Designing a nanobody against a bacterial DUF4911 domain-containing protein

The target, a DUF4911 domain-containing protein: MSPSHEKGTAFESSVIAIPPARIAEFKAIIESYDNLATLRTEDPRRHHLRLYFASDQKDTVNQLIESLRERFEIRRLL

The starting nanobody, numbered sequentially rather than by an antibody scheme: QVQLVESGGGLVQAGGSLRLSCAASGYISSILSMGWYRQAPGKERELVAGIDSFLGRTYYADSVKGRFTISRDNAKNTVYLQMNSLKPEDTAVYYCAALDLSRRPKLYWGQGTQVTVSS

Backbone model:
């Protein structure tokens, strides 16, 4: 598929909710890793975060989120 | 730098049980968690169970909760997936994966083991 190869930098995203008190620690963990994922506030009033990652990092990011799910009370929204 | 060897797959009747093993070797000191994934024909690979290295906290996909149990033997660097009450929809290739959290997080994958559940 030629278009998907030229879109090799294609990105996916997930929306998650984390209790406000835990957001800074979670963000620090995610952003400490080079080129893994970028966090952006999706809705600051609801404390929804959007996680951006390259498609080829999808399994890595997903397993990391699941490994941290209980510790950070993460709820998957999208 | 991390090698994973799965075993325990096979053919089993619905309602039966299998136990998968994943032995890790090599440079394992930075492995945060181990997980079992499965991929059925024509479907995306999905994480079905995971266990972290320090606290032994576990994760399960909703489709396997109550039927599958992941456990770890730290002395053997081996993770197990006990699969009970198997259903035909559990038929898939099962892969072990180890999440290495060095400066560039990376999943290391086993070669996979086939699980076939006949009705």
């Amino acid at each position: 598929m030629s278009p998907s190869h030229e879109k090799g930098t294609a990105f996916e995203s997930s929306v998650i909710a984390i209790p406000p008190a835990r957001i800074a620690e979670f963000k620090a963990i995610i952003e400490s890793y080079d080129n893994l994922a970028t966090l952006r506030t999706e809705d600051p009033r609801r404390h929804h975060l959007r996680l951006y990652f390259a498609s080829d990092q999808k399994d890595t990011v997903n397993q990391l989120i699941e490994s941290l799910r209980e510790r950070f009370e993460i709820r998957r929204l999208l | 730098q991390v090698q994973l060897v799965e075993s325990g797959g096979g053919l089993v009747q619905a309602g039966g049980s299998l136990r998968l093993s994943c032995a890790a070797s090599g440079y394992i000191s930075s492995i945060l968690s181990m997980g079992w994934y499965r991929q059925a024909p024509g479907k995306e690979r999905e994480l079905v169970a995971g266990i972290d290295s320090f606290l032994g906290r576990t994760y399960y996909a909703d489709s396997v909760k109550g039927r599958f149990t992941i456990s770890r033997d730290n002395a053997k660097n081996t993770v197990y997936l006990q699969m009970n009450s198997l259903k035909p929809e559990d038929t898939a290739v099962y892969y072990c994966a180890a999440l290495d959290l060095s400066r560039r997080p990376k999943l290391y994958w086993g070669q996979g083991t086939q699980v076939t559940v006949s009705s």

All structures and binding outcomes here come from a prediction model, not from measurements.

1. Q: Does L to F at position 107 reduce the binder's predicted affinity for the target? A: Yes, it reduces it. The mutation puts a larger, aromatic side chain in CDR3, the binder's third binding loop. Neither version settles convincingly on the target, so contacts cannot explain the drop. The starting sequence remains the best design so far.

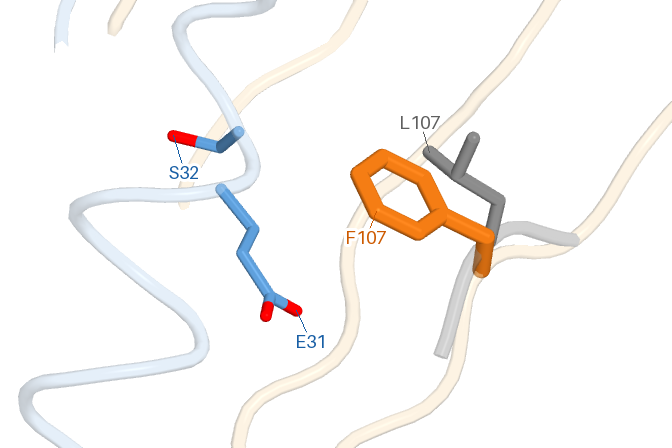
L to F at binder position 107 near target E31 and S32, with the old binder overlaid on the new pose, the old side chain gray, the new one orange and target residues blue. Throughout, dashed lines are the polar contacts of just the one model drawn; the discussion ignores those that don't recur across predictions.

2. Q: With L to Y at position 32 and P to A at position 105, is the binder predicted to be tighter or looser than the best design so far? A: Tighter. A definite binding position emerges: binder Y32, in CDR1, rests against target S67 and L68, while binder A105, in CDR3, meets target Y33 and L36. Tyrosine offers a broad surface, and losing proline may let the loop adjust, but neither can take sole credit. Both mutations carry forward.

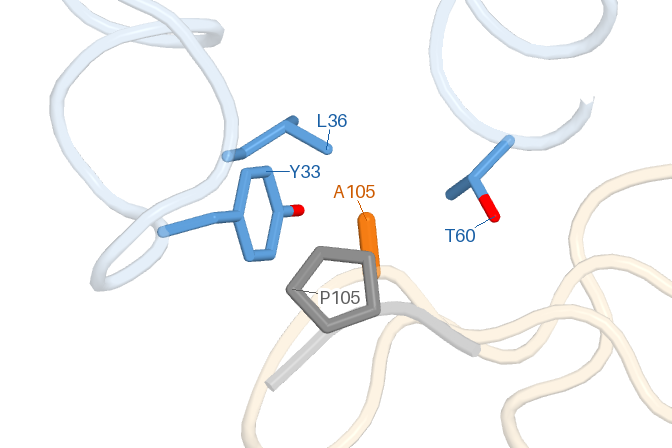
P to A at binder position 105, with target Y33, L36 and T60.

3. Q: What does A to R at position 105 do to predicted affinity? A: It lowers it. Binder A105 fits against target Y33 and L36, whereas the arginine version has no reliable placement. A long, charged side chain probably suits this largely nonpolar patch less well than a methyl group does. Alanine stays.

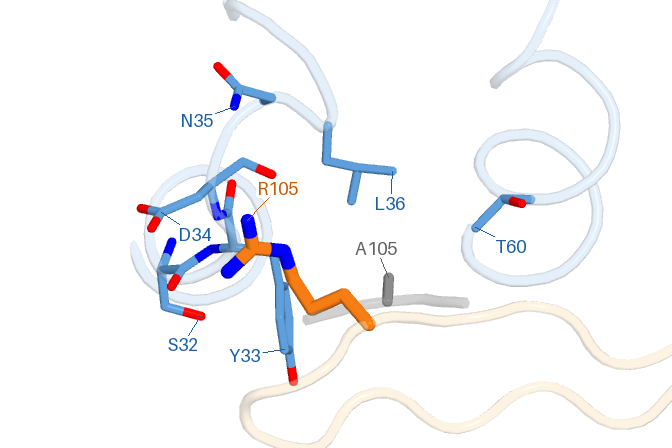
A to R at binder position 105, overlaid on the earlier pose near target Y33, D34 and L36.

4. Q: Do G to A at position 35, L to I at position 101 and L to Y at position 107 make the modelled binder less effective? A: Yes, far less. Previously, binder G35 grazes target Q63, binder L101 lies against target Y33 and L64, and binder L107 covers target D59, T60 and Q63. The variant cannot be placed with confidence. Added bulk or altered branching may spoil the fit, though this design cannot separate the causes. None is kept.

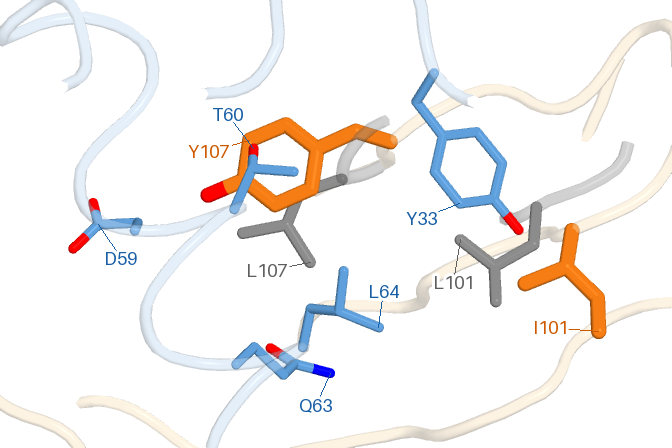
L to Y at binder position 107 and L to I at 101, overlaid on the earlier pose with target Y33, D59, T60, Q63 and L64.

5. Q: Would R to E at position 57 and Y to D at position 59 make predicted binding worse or better? A: Much worse. In CDR2, binder R57 contacts target E70 and binder Y59 contacts target E66. The mutations bring negative charges toward both glutamates, so repulsion plausibly explains why no clear binding position survives. Both are dropped.

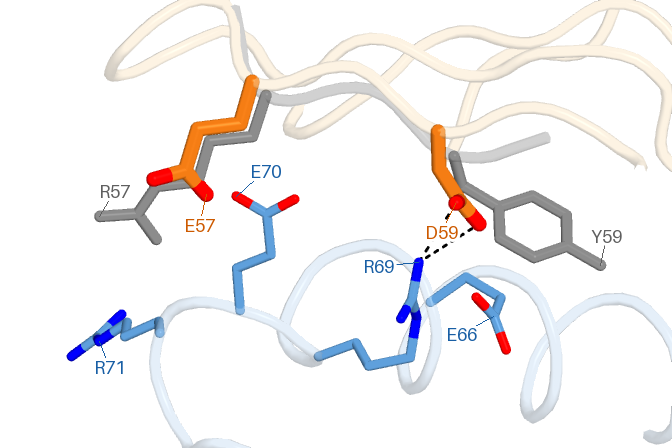
Y to D at binder position 59 and R to E at 57, with target E66, R69, E70 and R71.

6. Q: Do D to V at position 52, L to G at position 99 and R to K at position 103 reduce computed affinity? A: Yes, sharply, and the docking becomes uncertain. Binder D52 and R103 only brush target S67 and Y33, respectively, while binder L99 sits against target Q63 and L64. Removing the leucine side chain looks costliest, although it is not tested alone. The best design so far stands.

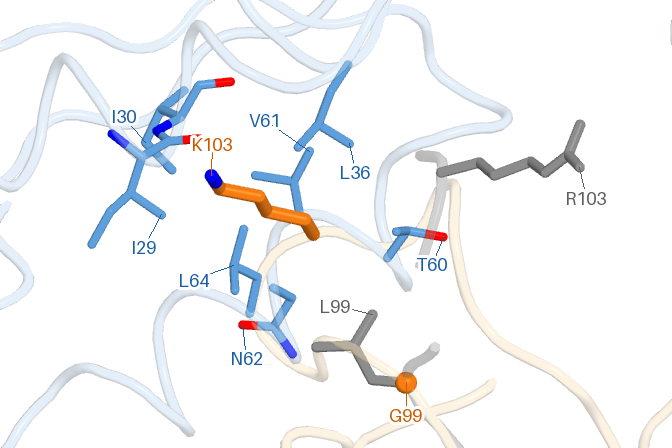
L to G at binder position 99 and R to K at 103, overlaid on the earlier pose near target L36, T60 and L64.

7. Q: Relative to the best design so far, is the variant with L to N at position 101 expected to be tighter or looser? A: Far looser. Binder L101 spans target Y33 and L64, linking a loop and a helix through nonpolar contact. With asparagine, no dependable complex forms in the model, suggesting that a polar amide is a poor match for this patch. Leucine stays.

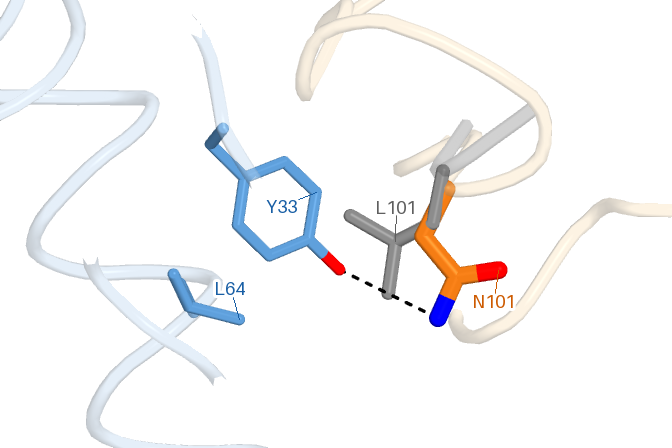
L to N at binder position 101, with target Y33 and L64.

8. Q: What do S to R at position 33 and L to P at position 101 do to predicted affinity? A: They lower it greatly, leaving the binder's position unresolved. Binder S33 hydrogen-bonds to target Q63 and S67, where arginine may be too large. Proline restricts the CDR3 backbone and lacks leucine's reach toward target Y33 and L64. Either could be responsible, and neither is kept.

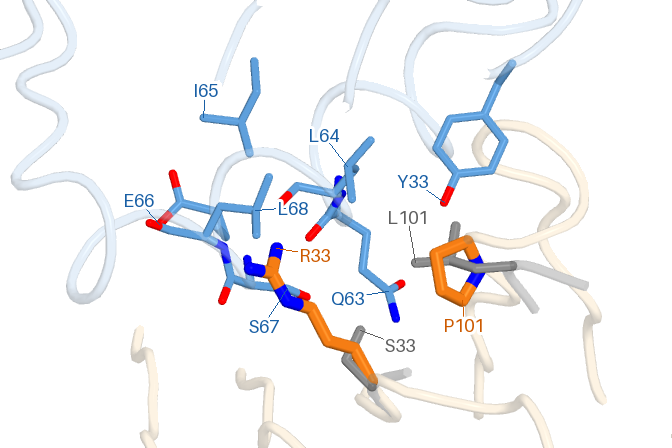
S to R at binder position 33 and L to P at 101, overlaid on the earlier pose near target Y33, Q63, L64 and S67.

9. Q: Do G to P at position 35 and L to I at position 107 render the binder less effective in the prediction? A: Yes, much less. The light touch of binder G35 on target Q63, and the fit of binder L107 against target D59, T60 and Q63, give way to an ill-defined interface. Proline may distort its strand, or isoleucine's branching near the backbone may fit poorly. Both are discarded.

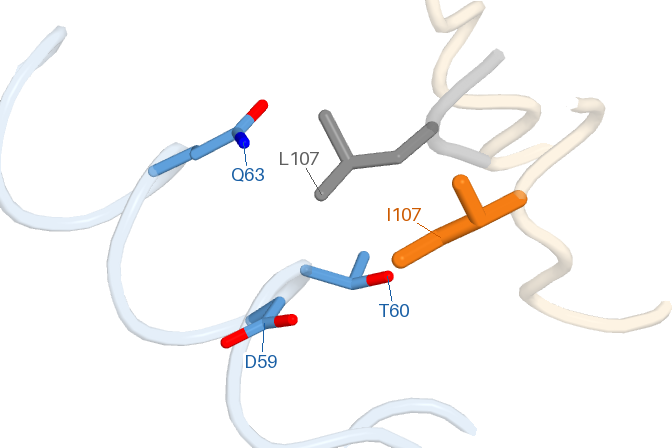
L to I at binder position 107, with target D59, T60 and Q63.

10. Q: Would S to A at position 33 make modelled binding worse or better? A: Worse. Without serine's hydroxyl, the hydrogen bonds to target Q63 and S67 fade to glancing contacts. Binder Y32 also loses touch with target L68. Binder Y59 gains a hydrogen bond to target Q63 and contact with Q63 and S67, but this apparently does not compensate. Serine stays.

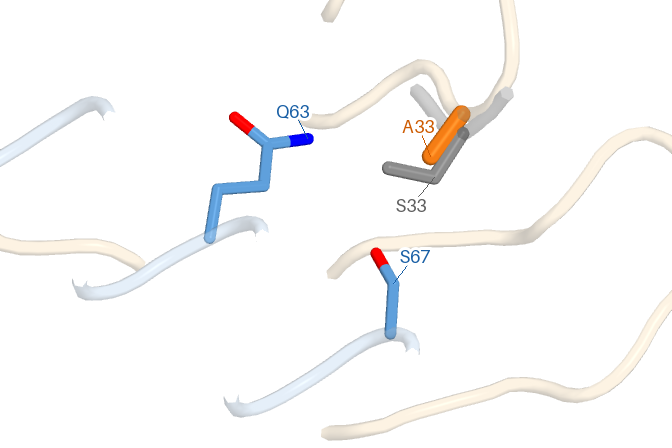
S to A at binder position 33, with target Q63 and S67.

11. Q: Does L to Y at position 107, on its own, reduce predicted affinity? A: Yes, severely. Binder L107 nestles against target D59, T60 and Q63, but the tyrosine version finds no convincing place to sit. This mutation alone is thus enough for a large loss like that in design 4. Together with the phenylalanine result, it suggests that aromatic rings fit badly here. Leucine is retained.

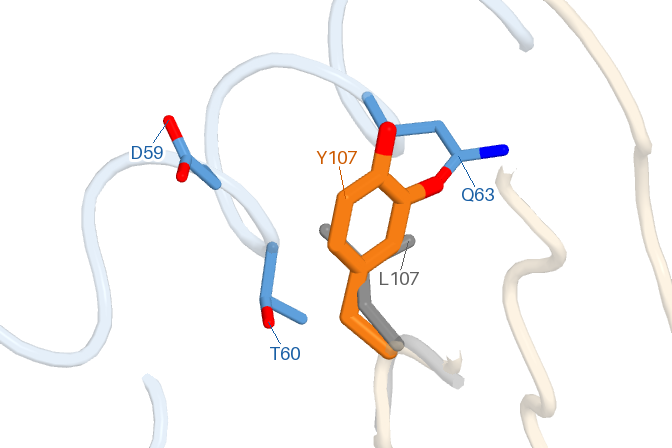
L to Y at binder position 107, with target D59, T60 and Q63.

12. Q: With T to V at position 58 and L to Q at position 99, is the computed binding tighter or looser than in the best design so far? A: Far looser, with no trustworthy docking. Binder T58 only skims target R69 and E70, whereas binder L99 presses against target Q63 and L64. As in design 6, losing that nonpolar contact is the likelier cause, but it is again not isolated. Neither mutation is kept.

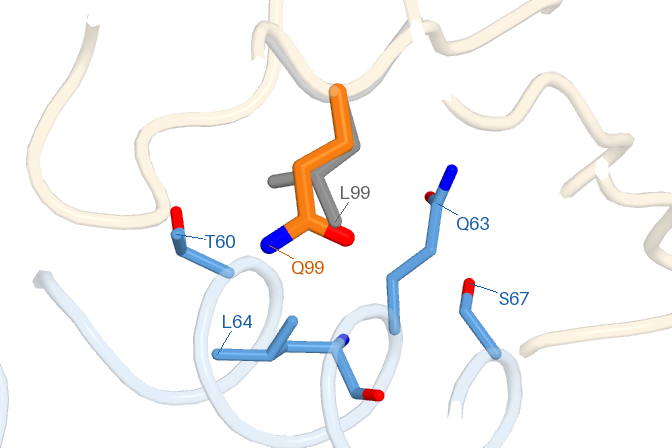
L to Q at binder position 99, overlaid on the earlier pose with target T60, Q63, L64 and S67.

13. Q: What does M to I at position 34 do to expected affinity? A: It raises it. This CDR1 residue makes only faint contact with target Q63 before and after, so its own contacts do not explain the gain. Elsewhere, the backbone of binder A97 picks up a hydrogen bond to target Q63. The stiffer isoleucine may help indirectly, by adjusting the binder's internal packing. It joins the best design so far.

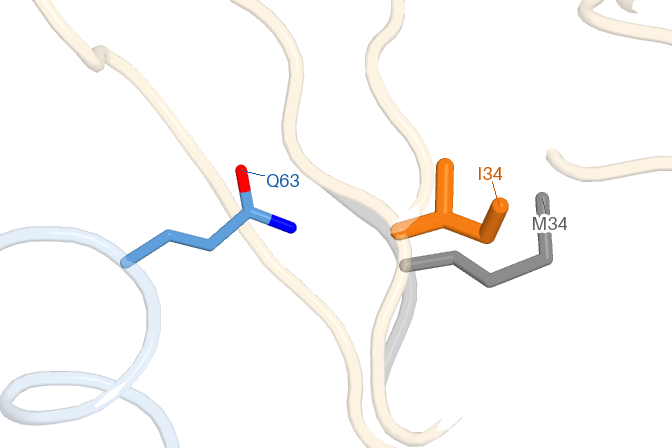
M to I at binder position 34, with target Q63.

14. Q: Do Y to E at position 32 and L to Y at position 101 make the modelled binder less effective? A: Yes, far less, and its placement becomes doubtful. Binder Y32 lies against target S67 and L68, and binder L101 against target Y33 and L64. Glutamate brings charge toward a leucine, while tyrosine may overfill the second patch. Their effects cannot be told apart, and both are dropped.

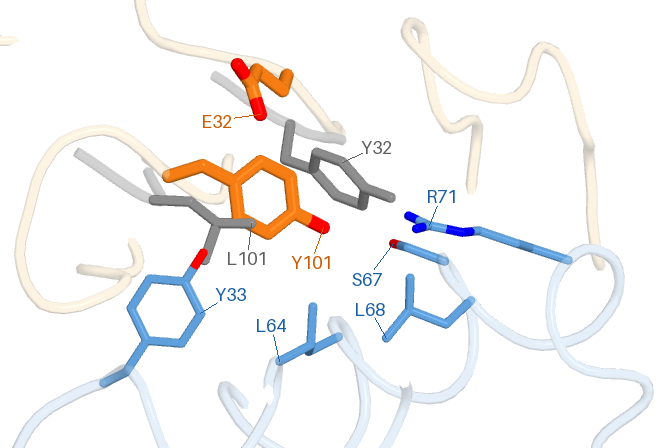
Y to E at binder position 32 and L to Y at 101, overlaid on the earlier pose near target Y33, L64, S67 and L68.

15. Q: Would S to A at position 33, D to S at position 52 and K to G at position 106 make predicted binding worse or better? A: Much worse, with no well-defined complex. Beforehand, binder S33 hydrogen-bonds to target Q63 and S67, while binder D52 and K106 lightly touch target S67 and T60, respectively. Design 10 points to the missing hydroxyl as part of the cause, and glycine might also loosen CDR3. None carries forward.

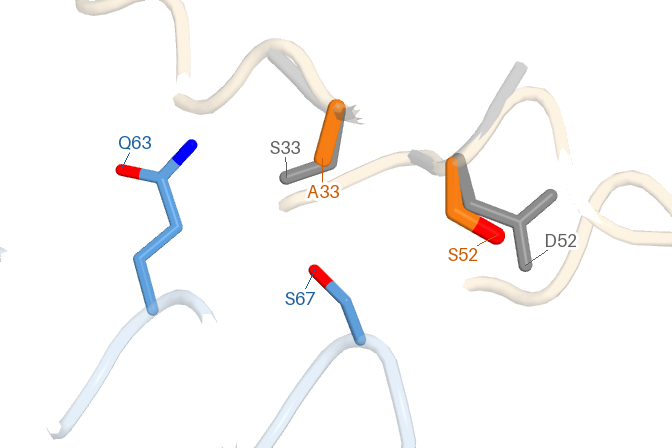
S to A at binder position 33 and D to S at 52, overlaid on the earlier pose with target Q63 and S67.

16. Q: Does S to I at position 33 reduce computed affinity? A: Yes, greatly. Binder S33 hydrogen-bonds to target Q63 through both backbone and side chain, and also to target S67. With isoleucine, the model cannot settle on an interface. Like alanine, it lacks a hydroxyl, and its extra bulk may also crowd the target helix. Serine stays.

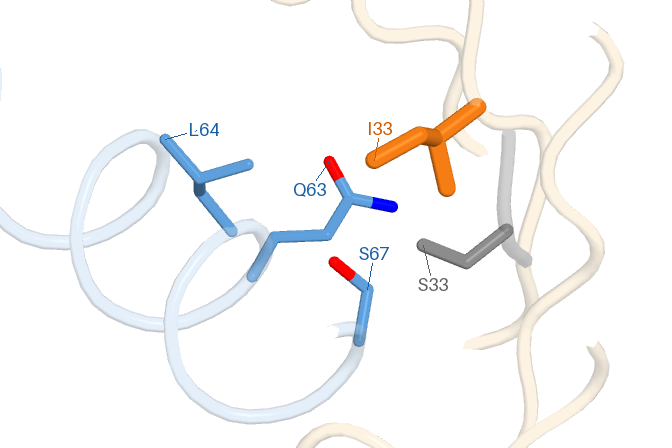
S to I at binder position 33, with target Q63, L64 and S67.

17. Q: Do G to N at position 35 and R to M at position 104 give a tighter or looser predicted binder than the best design so far? A: Far looser, and its docking is unreliable. Binder G35 just reaches target Q63, and binder R104 skirts target Y33, D34 and N35, so the contacts explain little. Every design replacing G35 has fared badly, hinting at limited room, but each carries other mutations. Neither change is kept.

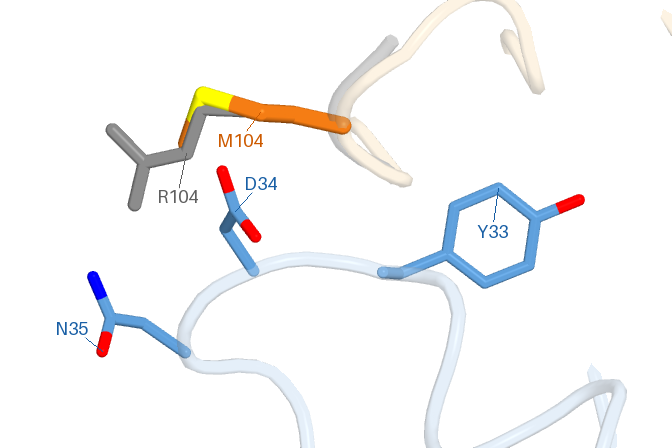
R to M at binder position 104, with target Y33, D34 and N35.

18. Q: What do D to T at position 52, D to V at position 100 and S to G at position 102 do to predicted affinity? A: They raise it. Binder T52 sits against target S67, which aspartate only brushed. Position 100 still makes no lasting target contact, while binder G102 now grazes target Y33. Binder R103 gains a backbone-to-backbone hydrogen bond with target D34. Closer fit, a more pliable loop and less negative charge near an acidic surface may all contribute. All three mutations are kept.

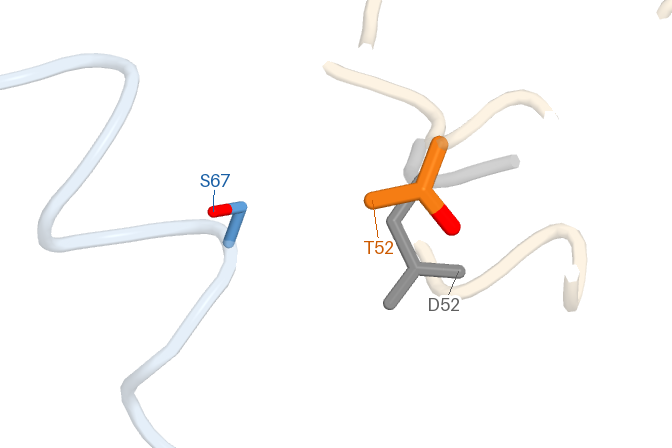
D to T at binder position 52, with target S67.

The best design overall is design 18: QVQLVESGGGLVQAGGSLRLSCAASGYISSIYSIGWYRQAPGKERELVAGITSFLGRTYYADSVKGRFTISRDNAKNTVYLQMNSLKPEDTAVYYCAALVLGRRAKLYWGQGTQVTVSS

It carries L to Y at position 32, M to I at 34, D to T at 52, D to V at 100, S to G at 102 and P to A at 105. It is predicted to bind far better than the start, with moderate confidence in the modelled interface.

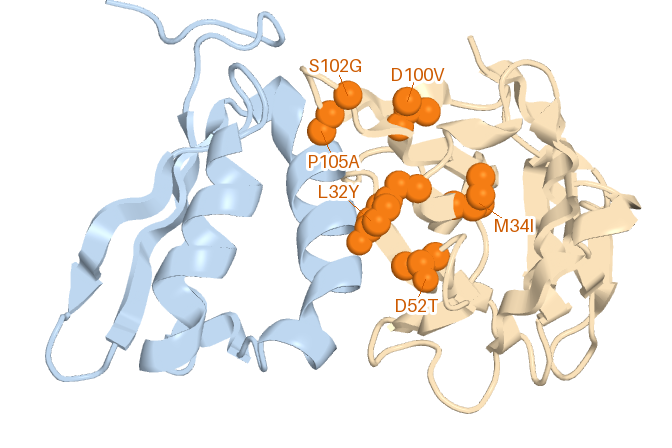
The final complex, with the target pale blue, the binder pale orange and side chains that differ from the start as orange spheres.

The predictions favor a binder that covers the target helix around Q63 and reaches the loop from Y33 to L36. In CDR3, that means leucines at 99, 101 and 107, which together contact target Y33, D59, T60, Q63 and L64, and a small alanine at 105 against target Y33 and L36. Binder R103 adds a salt bridge to target D34. Target Q63 is the polar hub, hydrogen-bonding with binder S33, Y37 and the backbone of A97, with isoleucine favored nearby at binder position 34. Binder Y32 and T52 meet target S67, and binder Y59 meets target E66.

The framework contributes too, although these positions were never varied. Binder E44 and R45 form salt bridges with target K58 and D59, respectively, while binder L47 and W109 rest on the same helix.

The predictions disfavor replacing binder S33, or placing asparagine at 101, arginine at 105 or an aromatic ring at 107. Less certainly, because these mutations came in groups, they favor keeping binder G35 and L99 and avoiding acidic side chains at 32, 57 and 59.